# Minibinder design against a Spirosoma response regulator receiver protein

Target, a response regulator receiver protein from Spirosoma: MNYDRYNLLVVDNNPYVAGILAKTLESDFNITVVDNGQDAARLLVRGDRFDCILTELELPQFNGLDITKLVRTNRLLRHTPIVVLSSATDSNTRIDCLEQGVDHFISKPFNPLEVKARLRAVLRRAAIPINDDRERFASSTKRSALHPLQQLKSRILSILL

Starting minibinder: SEEEEKKLEEQEEFLKWFEEKYEQLLKYKKENGEESSEELDELIEEMKEHYELIKEIFKKRRQ

Predicted structure:
């Protein structure tokens, strides 16, 4: 189990794009890939925690802006960095994304190493610590030592399964 | 319209799943009242807000 990497959610219905991103980013990220917005919504409502979300904008039924709105209305998740990766690159679309709470926009076609560098910069600027508390828990036989309230939240969120 | 009916079924299944989890959360609060906290109440309210938001999203996509 590797707790020294950021947790990244990738939402993209193009399996070629998802495959390239997973391969390129696996050295720095624990990656979860879903191919539609509804499955992304299930993970987020279930209480799965991610340090960053990388999502396509144009998804059927539950698109990247719907994911953004869901995240921003969640008091536990609302500060999660959201990066859009999409070929929908006109100025009005980008402005709308940023106004609705998207943190960054990366145009397709993309360089996978540039995406990696931008994600690392986003996480560095947001001051998100890489697995510091989780690393301490991973080296211990007890995983419940931190906060009684965090344990209660984790227990409550597991009920949502 | 057959694909639209399948979309509606998938949306209804997701909302039903959400309703069941929300009811389980309310039951947890009722059974654990002394262990209740401000954070549990906030989680319950957030779940309700998420449910209403998802319903709105699905309604827009059906049109």
């Amino acid at each position: 189990m590797n707790y020294d990497r950021y947790n990244l959610l990738v939402v993209d219905n193009n399996p070629y794009v998802a495959g390239i991103l997973a391969k390129t980013l696996e050295s720095d990220f624990n990656i979860t890939v879903v191919d539609n917005g509804q499955d992304a919504a299930r993970l987020l409502v279930r209480g799965d925690r991610f340090d960053c979300i990388l999502t396509e904008l144009e998804l059927p039924q539950f698109n990247g802006l719907d994911i953004t709105k869901l995240v921003r209305t969640n008091r536990l998740l609302r500060h999660t960095p959201i990066v859009v990766l999409s070929s929908a690159t006109d100025s009005n679309t980008r402005i709308d994304c940023l106004e609705q709470g998207v943190d960054h926009f990366i145009s397709k076609p993309f360089n996978p190493l540039e995406v990696k560098a931008r994600l690392r910069a986003v996480l560095r600027r947001a001051a998100i610590p890489i697995n510091d508390d989780r690393e301490r828990f991973a080296s211990s036989t007890k995983r419940s030592a931190l906060h009684p309230l965090q344990q209660l939240k984790s227990r409550i969120l597991s009920i949502l399964l | 319209s057959e694909e639209e009916e399948k979309k509606l079924e998938e949306q209804e299944e997701f909302l039903k799943w959400f309703e069941e989890k929300y009811e389980q959360l309310l039951k947890y609060k009722k059974e654990n009242g002394e262990e209740s906290s401000e954070e549990l109440d906030e989680l319950i309210e957030e779940m309700k807000e998420h449910y209403e938001l998802i319903k709105e999203i699905f309604k827009k996509r059906r049109q």

All structures and binding effects described here were predicted by computation, not measured.

## 1. Glu39Asn, Ile54Phe and Phe58Gly

This mutant ranked worse than the starting design and had no reliable modelled pose. All three swaps fell in the binder's second helix, where Glu39 had rested on target Leu149, Ile54 had packed on target Phe62, and Phe58 had grazed target Gln38 and Phe62. Reshaping the surface facing Phe62 may have been costly, but the effects could not be separated.

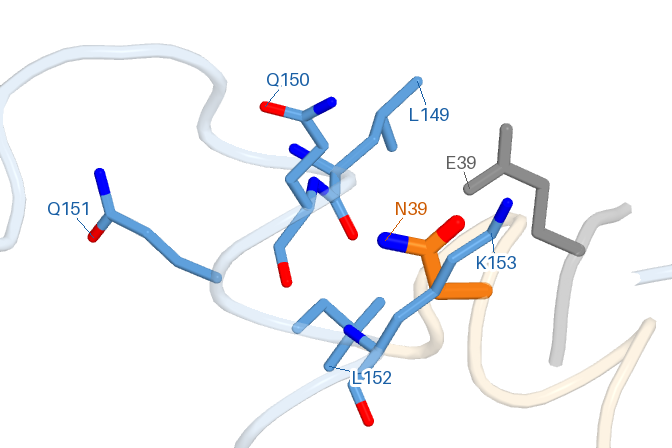
Glu39Asn near target Leu149 and Leu152, with the mutant laid onto the earlier pose, the old side chain in gray, the new one in orange and target residues in blue. Each close-up shows one of several predicted models, with close polar atoms joined by dashes; the text follows the consensus of the predictions, so the two can differ.

## 2. Phe14Tyr, Tyr28Ser and Leu53Gln

Together these swaps were predicted to be harmful. In the starting design, Phe14 and Tyr28 of the first helix lay against target Arg42 and Ile156 respectively, and Leu53 of the second covered target Lys69 and Leu70. Each replacement was more polar, which could have weakened the packing, though the mutant's placement was too uncertain to show it.

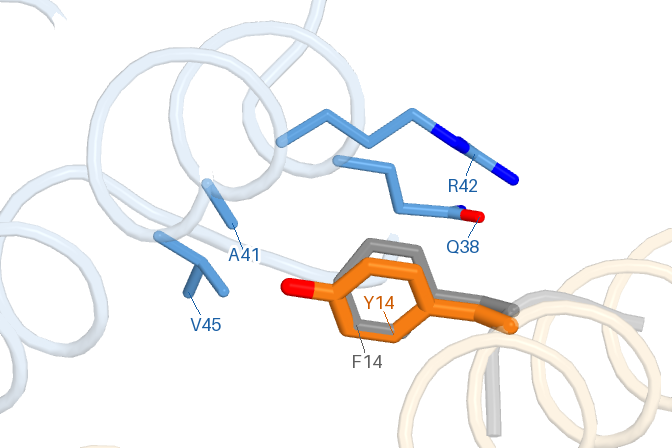
Phe14Tyr superimposed on the earlier pose, beside target Gln38, Ala41, Arg42 and Val45.

## 3. Glu46Phe

The mutant came out behind in the prediction. Binder Glu46, in the second helix, had hydrogen-bonded to the backbone of Arg75 in a target loop. No dependable pose emerged with phenylalanine, whose bulky, nonpolar ring was probably a poor partner for that polar site.

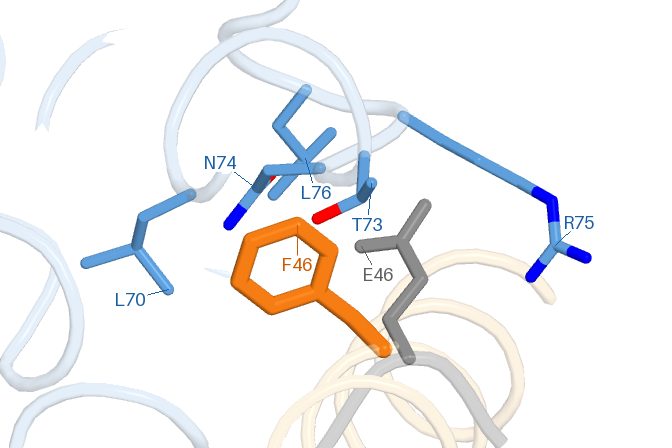
Glu46Phe overlaid on the earlier pose, near target Asn74, Arg75 and Leu76.

## 4. Phe14Tyr, Glu46Ser and Arg61Ala

This combination was predicted to destabilize the complex, and its binding geometry was unresolved. It altered the ring against target Arg42, the residue bonded to the backbone of target Arg75, and the arginine that reached target Gln61 and Asp66 from the end of the second helix. Alanine could not form that arginine's salt bridge to Asp66, but any of the swaps might have contributed.

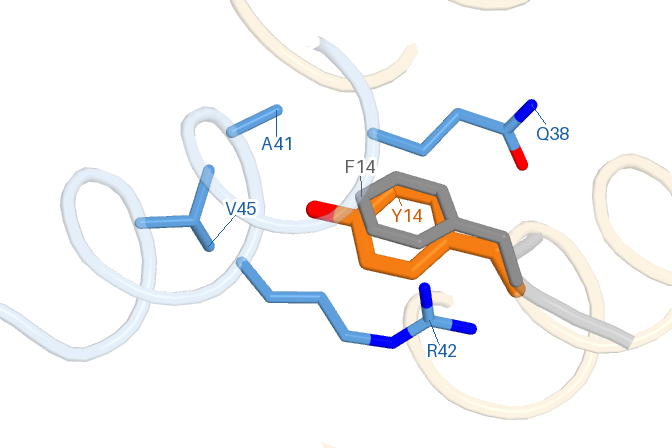
Phe14Tyr from this mutant, set on the earlier pose with target Gln38, Ala41, Arg42 and Val45.

## 5. Lys7Glu

Reversing this charge made the design rank worse. Binder Lys7, early in the first helix, had packed against target Gln61, and the mutant could not be placed with confidence. Extra negative charge on an already acidic stretch of helix may have been unfavorable, but the original contact alone did not explain the result.

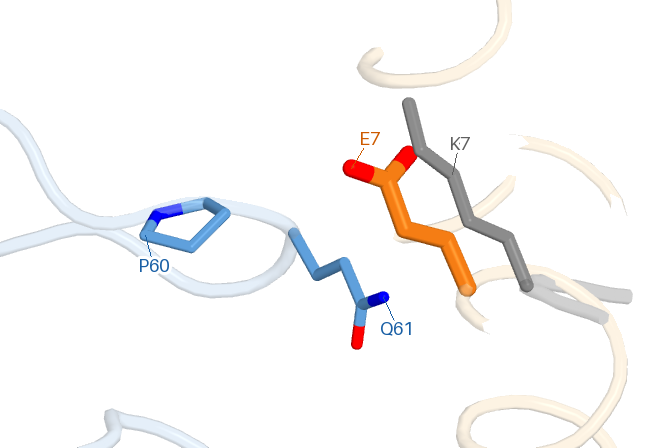
Lys7Glu beside target Pro60 and Gln61.

## 6. Arg61Gln

The swap was predicted to be harmful on its own. Binder Arg61 had lain along target Gln61, hydrogen-bonded to its backbone and formed a salt bridge with target Asp66. Glutamine is shorter and neutral, so the loss of reach and charge pairing was a plausible cause, although no trustworthy pose was available. The starting design remained the current lead.

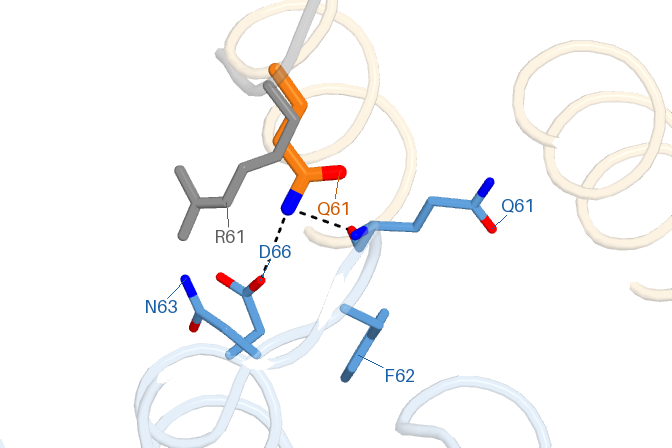
Arg61Gln with target Gln61, Phe62, Asn63 and Asp66.

## 7. Tyr28Phe

Removing the hydroxyl was predicted to be harmless, with the mutant ranking about level with the current lead. Binder Phe28 packed on target Ile156 just as the tyrosine had, suggesting that the ring supplied the useful contact. The swap was not carried forward.

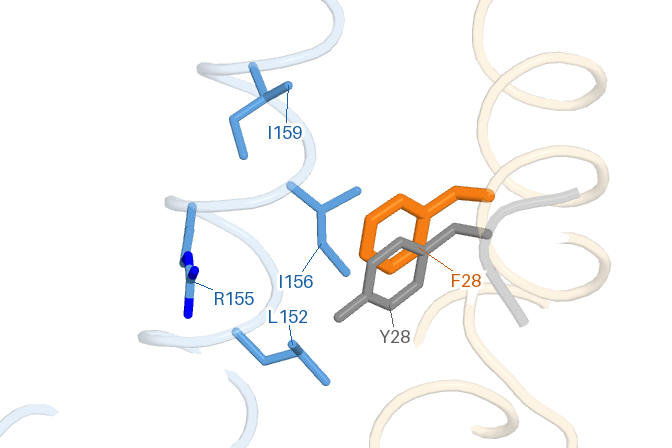
Tyr28Phe among target Leu152, Arg155, Ile156 and Ile159.

## 8. Trp17Phe, Gly33Pro and Glu42Asn

The modelled interface improved greatly, and this mutant became the current lead. In the first helix, Trp17 had packed on target Val45, whereas Phe17 engaged both Val45 and Arg42. In the second helix, Asn42 settled against target Arg75, which Glu42 had only brushed. Position 33, in the binder's loop, made no persistent target contact with either residue, though proline may have stiffened the turn.

Elsewhere, binder Phe14 gained target Phe62, and binder Lys21 packed on target Ile159 and bonded to its backbone. Binder Leu25 left target Ile156, and binder Ile57 left Phe62. An unfavorable approach between binder Lys60 and target Lys69 also disappeared. The binder seemed to have reseated itself, but no single swap could be credited.

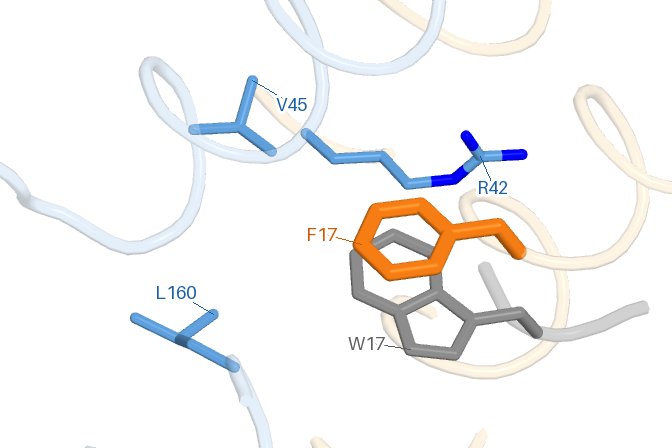
Trp17Phe next to target Arg42, Val45 and Leu160.

## 9. Glu39Val

This mutant ranked about the same as the current lead and was not kept. Binder Glu39 had packed on target Pro148 and Leu152, while valine only skimmed Leu149. Binder Lys21 gained a bond to the backbone of target Leu160 but stopped packing on Ile159. Binder Leu43 picked up target Ile156, and binder Glu35 lost its salt bridge to target Lys153. These gains and losses may have offset one another.

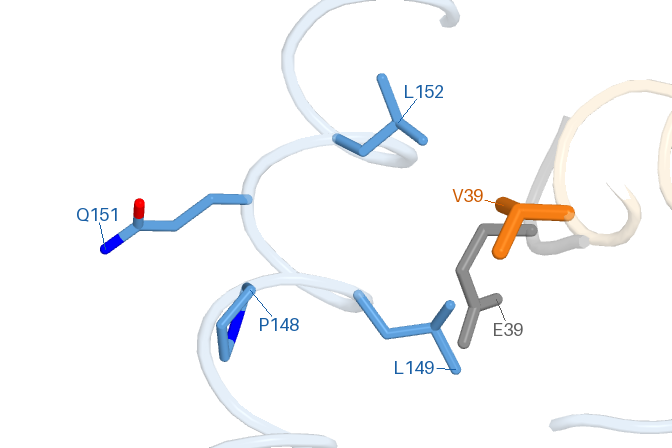
Glu39Val near target Pro148, Leu149, Gln151 and Leu152.

## 10. Leu43Pro, Phe58Met and Arg61Glu

The prediction put this mutant far behind the current lead, with no credible pose. Binder Leu43 had packed on target Leu149 and Leu160, Phe58 on target Phe62, and Arg61 had paired with target Asp66. Proline tends to break a helix, methionine removed an aromatic ring, and glutamate could repel Asp66. Each was a possible cause.

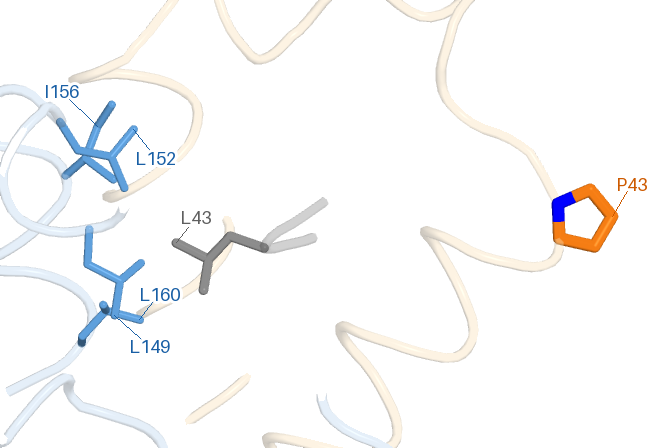
Leu43Pro laid onto the earlier pose, with target Leu149, Leu152, Ile156 and Leu160.

## 11. Phe58Val

This single swap was predicted to destabilize the complex severely. Binder Phe58 had packed on target Phe62 in the current lead, and the mutant had no well-defined placement. Valine is smaller and less suited to a helix, so it may have compromised either that contact or the binder's own structure.

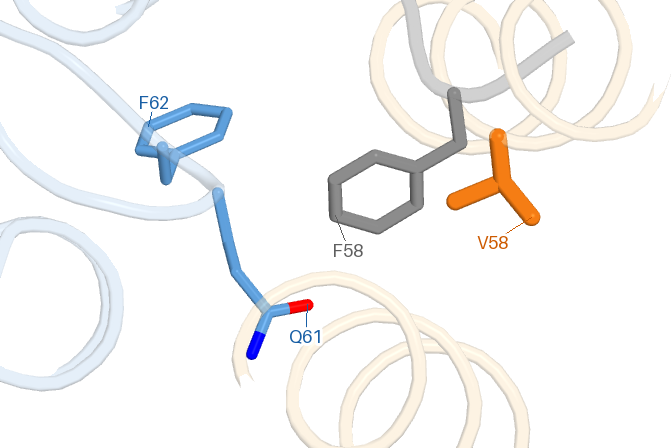
Phe58Val superimposed on the earlier pose, beside target Gln61 and Phe62.

## 12. Glu46Asp

Shortening this acid was predicted to be helpful, and the mutant became the current lead. Binder Asp46 kept the glutamate's packing on target Asn74 and Arg75 and its bond to the Arg75 backbone, while adding a salt bridge with Arg75. The shorter chain probably positioned the carboxylate better, consistent with the poor showing of phenylalanine here.

Binder Phe18 also gained target Leu70, and binder Lys21 bonded to the backbone of target Leu160. Binder Glu39 no longer packed on target Leu152, nor binder Phe58 on target Phe62, so neither contact appeared indispensable.

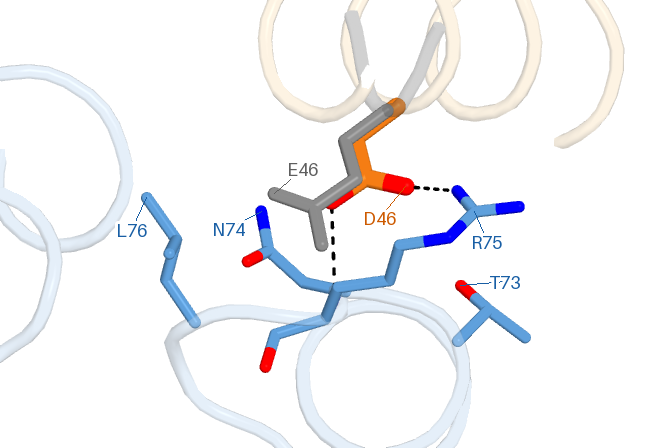
Glu46Asp at target Thr73, Asn74, Arg75 and Leu76.

## 13. Phe14Lys

The mutant ranked far worse, and its position on the target was uncertain. Binder Phe14 had nestled among target Gln38, Ala41, Arg42 and Phe62. Lysine gave up the flat hydrophobic surface and introduced a positive charge near Arg42, both likely drawbacks. The earlier Phe14Tyr mutants were compatible with a preference for a nonpolar ring, though each carried other swaps.

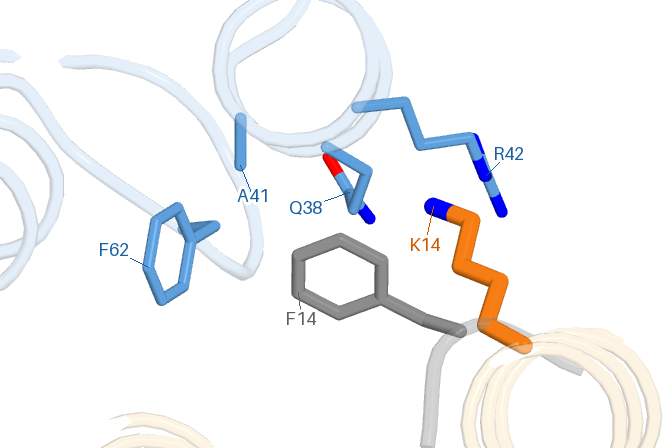
Phe14Lys overlaid on the earlier pose, among target Gln38, Ala41, Arg42 and Phe62.

## 14. Glu39Phe, Leu40Gln and Phe58Trp

These swaps were predicted to be very harmful, leaving no convincing pose. In the current lead, Leu40 packed on target Ile156, while Glu39 only grazed target Gln151 and Leu152, and Phe58 target Gln61. Making position 40 polar may have spoiled a hydrophobic contact, or the larger rings may have crowded their surroundings. The mutant could not distinguish these possibilities.

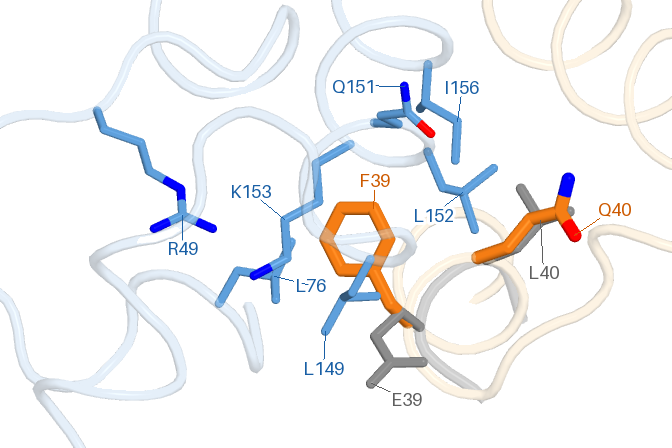
Glu39Phe and Leu40Gln near target Leu149, Gln151, Leu152 and Ile156.

## 15. Leu25Val, Leu40Trp and Arg61His

The modelled interface deteriorated sharply. Binder Val25 still touched target Ile159, and Trp40 kept target Ile156 while adding Leu152. His61 packed on target Gln61 and hydrogen-bonded to target Asp66, but lacked the arginine's salt bridge and backbone bond.

Binder Glu10 and Gln11 lost their hydrogen bonds to target Gln61, and binder Phe14 lost target Phe62. New contacts from binder His50 and Ile54 to target Leu70, and from binder Phe58 to target Gln38, apparently did not compensate. The result agreed with the earlier cost of replacing Arg61, without isolating it.

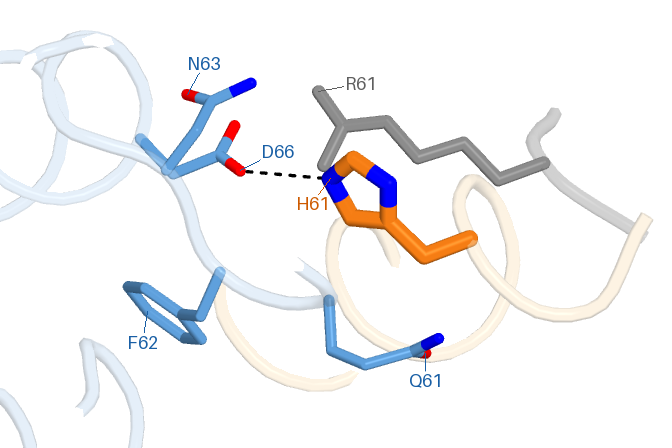
Arg61His beside target Gln61, Phe62, Asn63 and Asp66.

## 16. Glu13Gln

Neutralizing this first-helix residue left the ranking essentially unchanged, and the current lead stayed in place. Both binder side chains had only fleeting contact with target Arg42, so the negative charge seemed to contribute little.

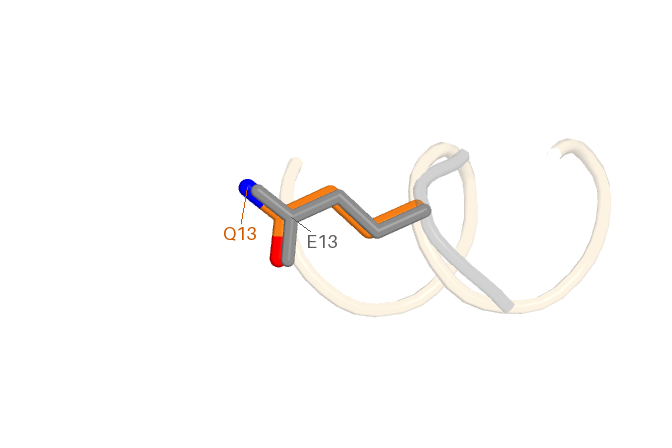
Glu13Gln, with no target residue close enough to be drawn.

## 17. Phe17Gln

This mutant came out far behind in the prediction. Binder Phe17 had packed on target Arg42 and Val45, whereas glutamine lost Val45 and scarcely reached Arg42. Binder Glu10 also lost target Gln61, and binder Phe14 and Phe18 lost target Phe62 and Leu70, respectively.

In the second helix, Met47 gained target Leu160, and His50 gained target Val45 and a bond to the Leu70 backbone. Even so, the hydrophobic ring at position 17 appeared important for holding the first helix against the target.

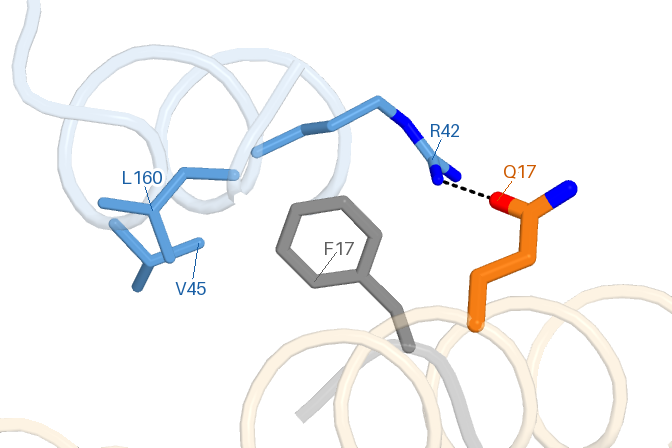
Phe17Gln with target Arg42, Val45 and Leu160.

## 18. Gln24Glu

The added charge was predicted to be harmless but brought no advantage, so it was not retained. Binder Gln24, in the first helix, had packed on target Ile159, and glutamate made only marginal contact there. That interaction therefore seemed of minor importance.

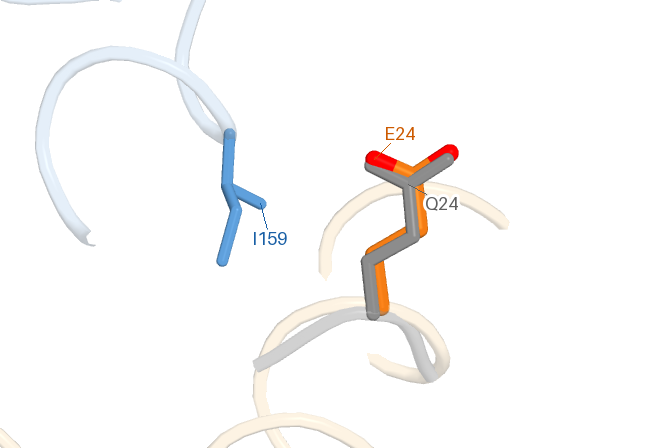
Gln24Glu next to target Ile159.

## 19. Phe18Leu

With this swap the design ranked worse than the current lead. Binder Phe18 had spanned target Val45 and Leu70, but leucine reached only Val45. Binder His50 moved onto Val45 and bonded to the Leu70 backbone, and binder Ile54 packed on Leu70. Meanwhile, binder Glu10 and Gln11 lost target Gln61, and binder Phe14 lost target Phe62. Hydrophobicity alone seemed insufficient, and the ring's size and shape probably helped seat the helix.

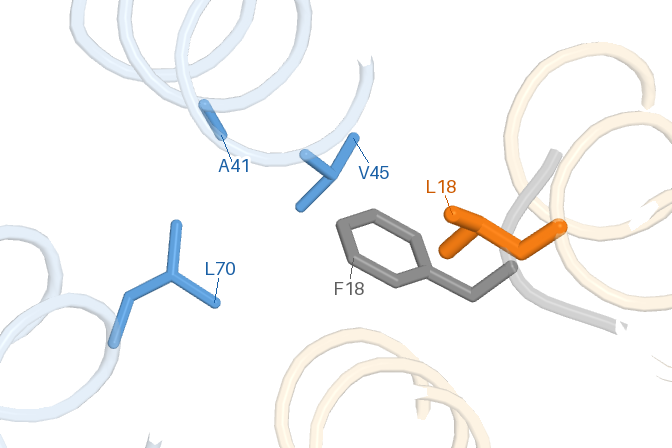
Phe18Leu among target Ala41, Val45 and Leu70.

## The best design and what the predictions favored

The best design was the mutant from trial 12, which carried Trp17Phe, Gly33Pro, Glu42Asn and Glu46Asp. It ranked far better than the starting design, and its interface was predicted with confidence.

Final minibinder: SEEEEKKLEEQEEFLKFFEEKYEQLLKYKKENPEESSEELDNLIEDMKEHYELIKEIFKKRRQ

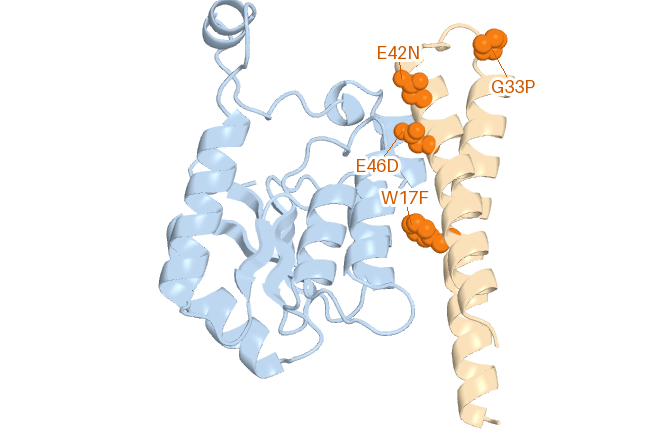
The final complex, with the target in pale blue, the binder in pale orange and side chains that differ from the start as orange spheres.

The predictions favored an aromatic cluster on the binder's first helix. Phe14, Phe17 and Phe18 together covered target Gln38, Ala41, Arg42, Val45, Phe62 and Leu70. A charged residue at 14 or a polar one at 17 carried a large predicted cost, and even leucine at 18 fell short.

On the second helix, they favored a short acid at 46 for target Arg75 and arginine at 61 for target Asp66 and the Gln61 backbone. Binder Lys7, Glu10 and Gln11 also met target Gln61, and the Glu10 bond was missing from every lower-ranked mutant that kept a clear pose. Phe58 was worth keeping despite its slight final contact, for reasons the interface did not settle.

Binder Lys21 bonded to the target backbone from Ile159 to Leu161, and binder Leu25, Tyr28, Leu40 and Leu43 supplied hydrophobic packing around target Ile156, Ile159 and Leu160. Binder His50, Leu53, Ile54 and Ile57 lined the surface around target Phe62, Asp66 and Leu70. Apart from Tyr28, none of these was tested alone, so their needs were less certain.

The predictions tolerated glutamine at 13, glutamate at 24, phenylalanine at 28 and valine at 39. They argued against shrinking or adding polarity to the aromatic cluster, putting an acid at 7 or a bulky ring at 46, shrinking Phe58, and giving up the positive charge at 61.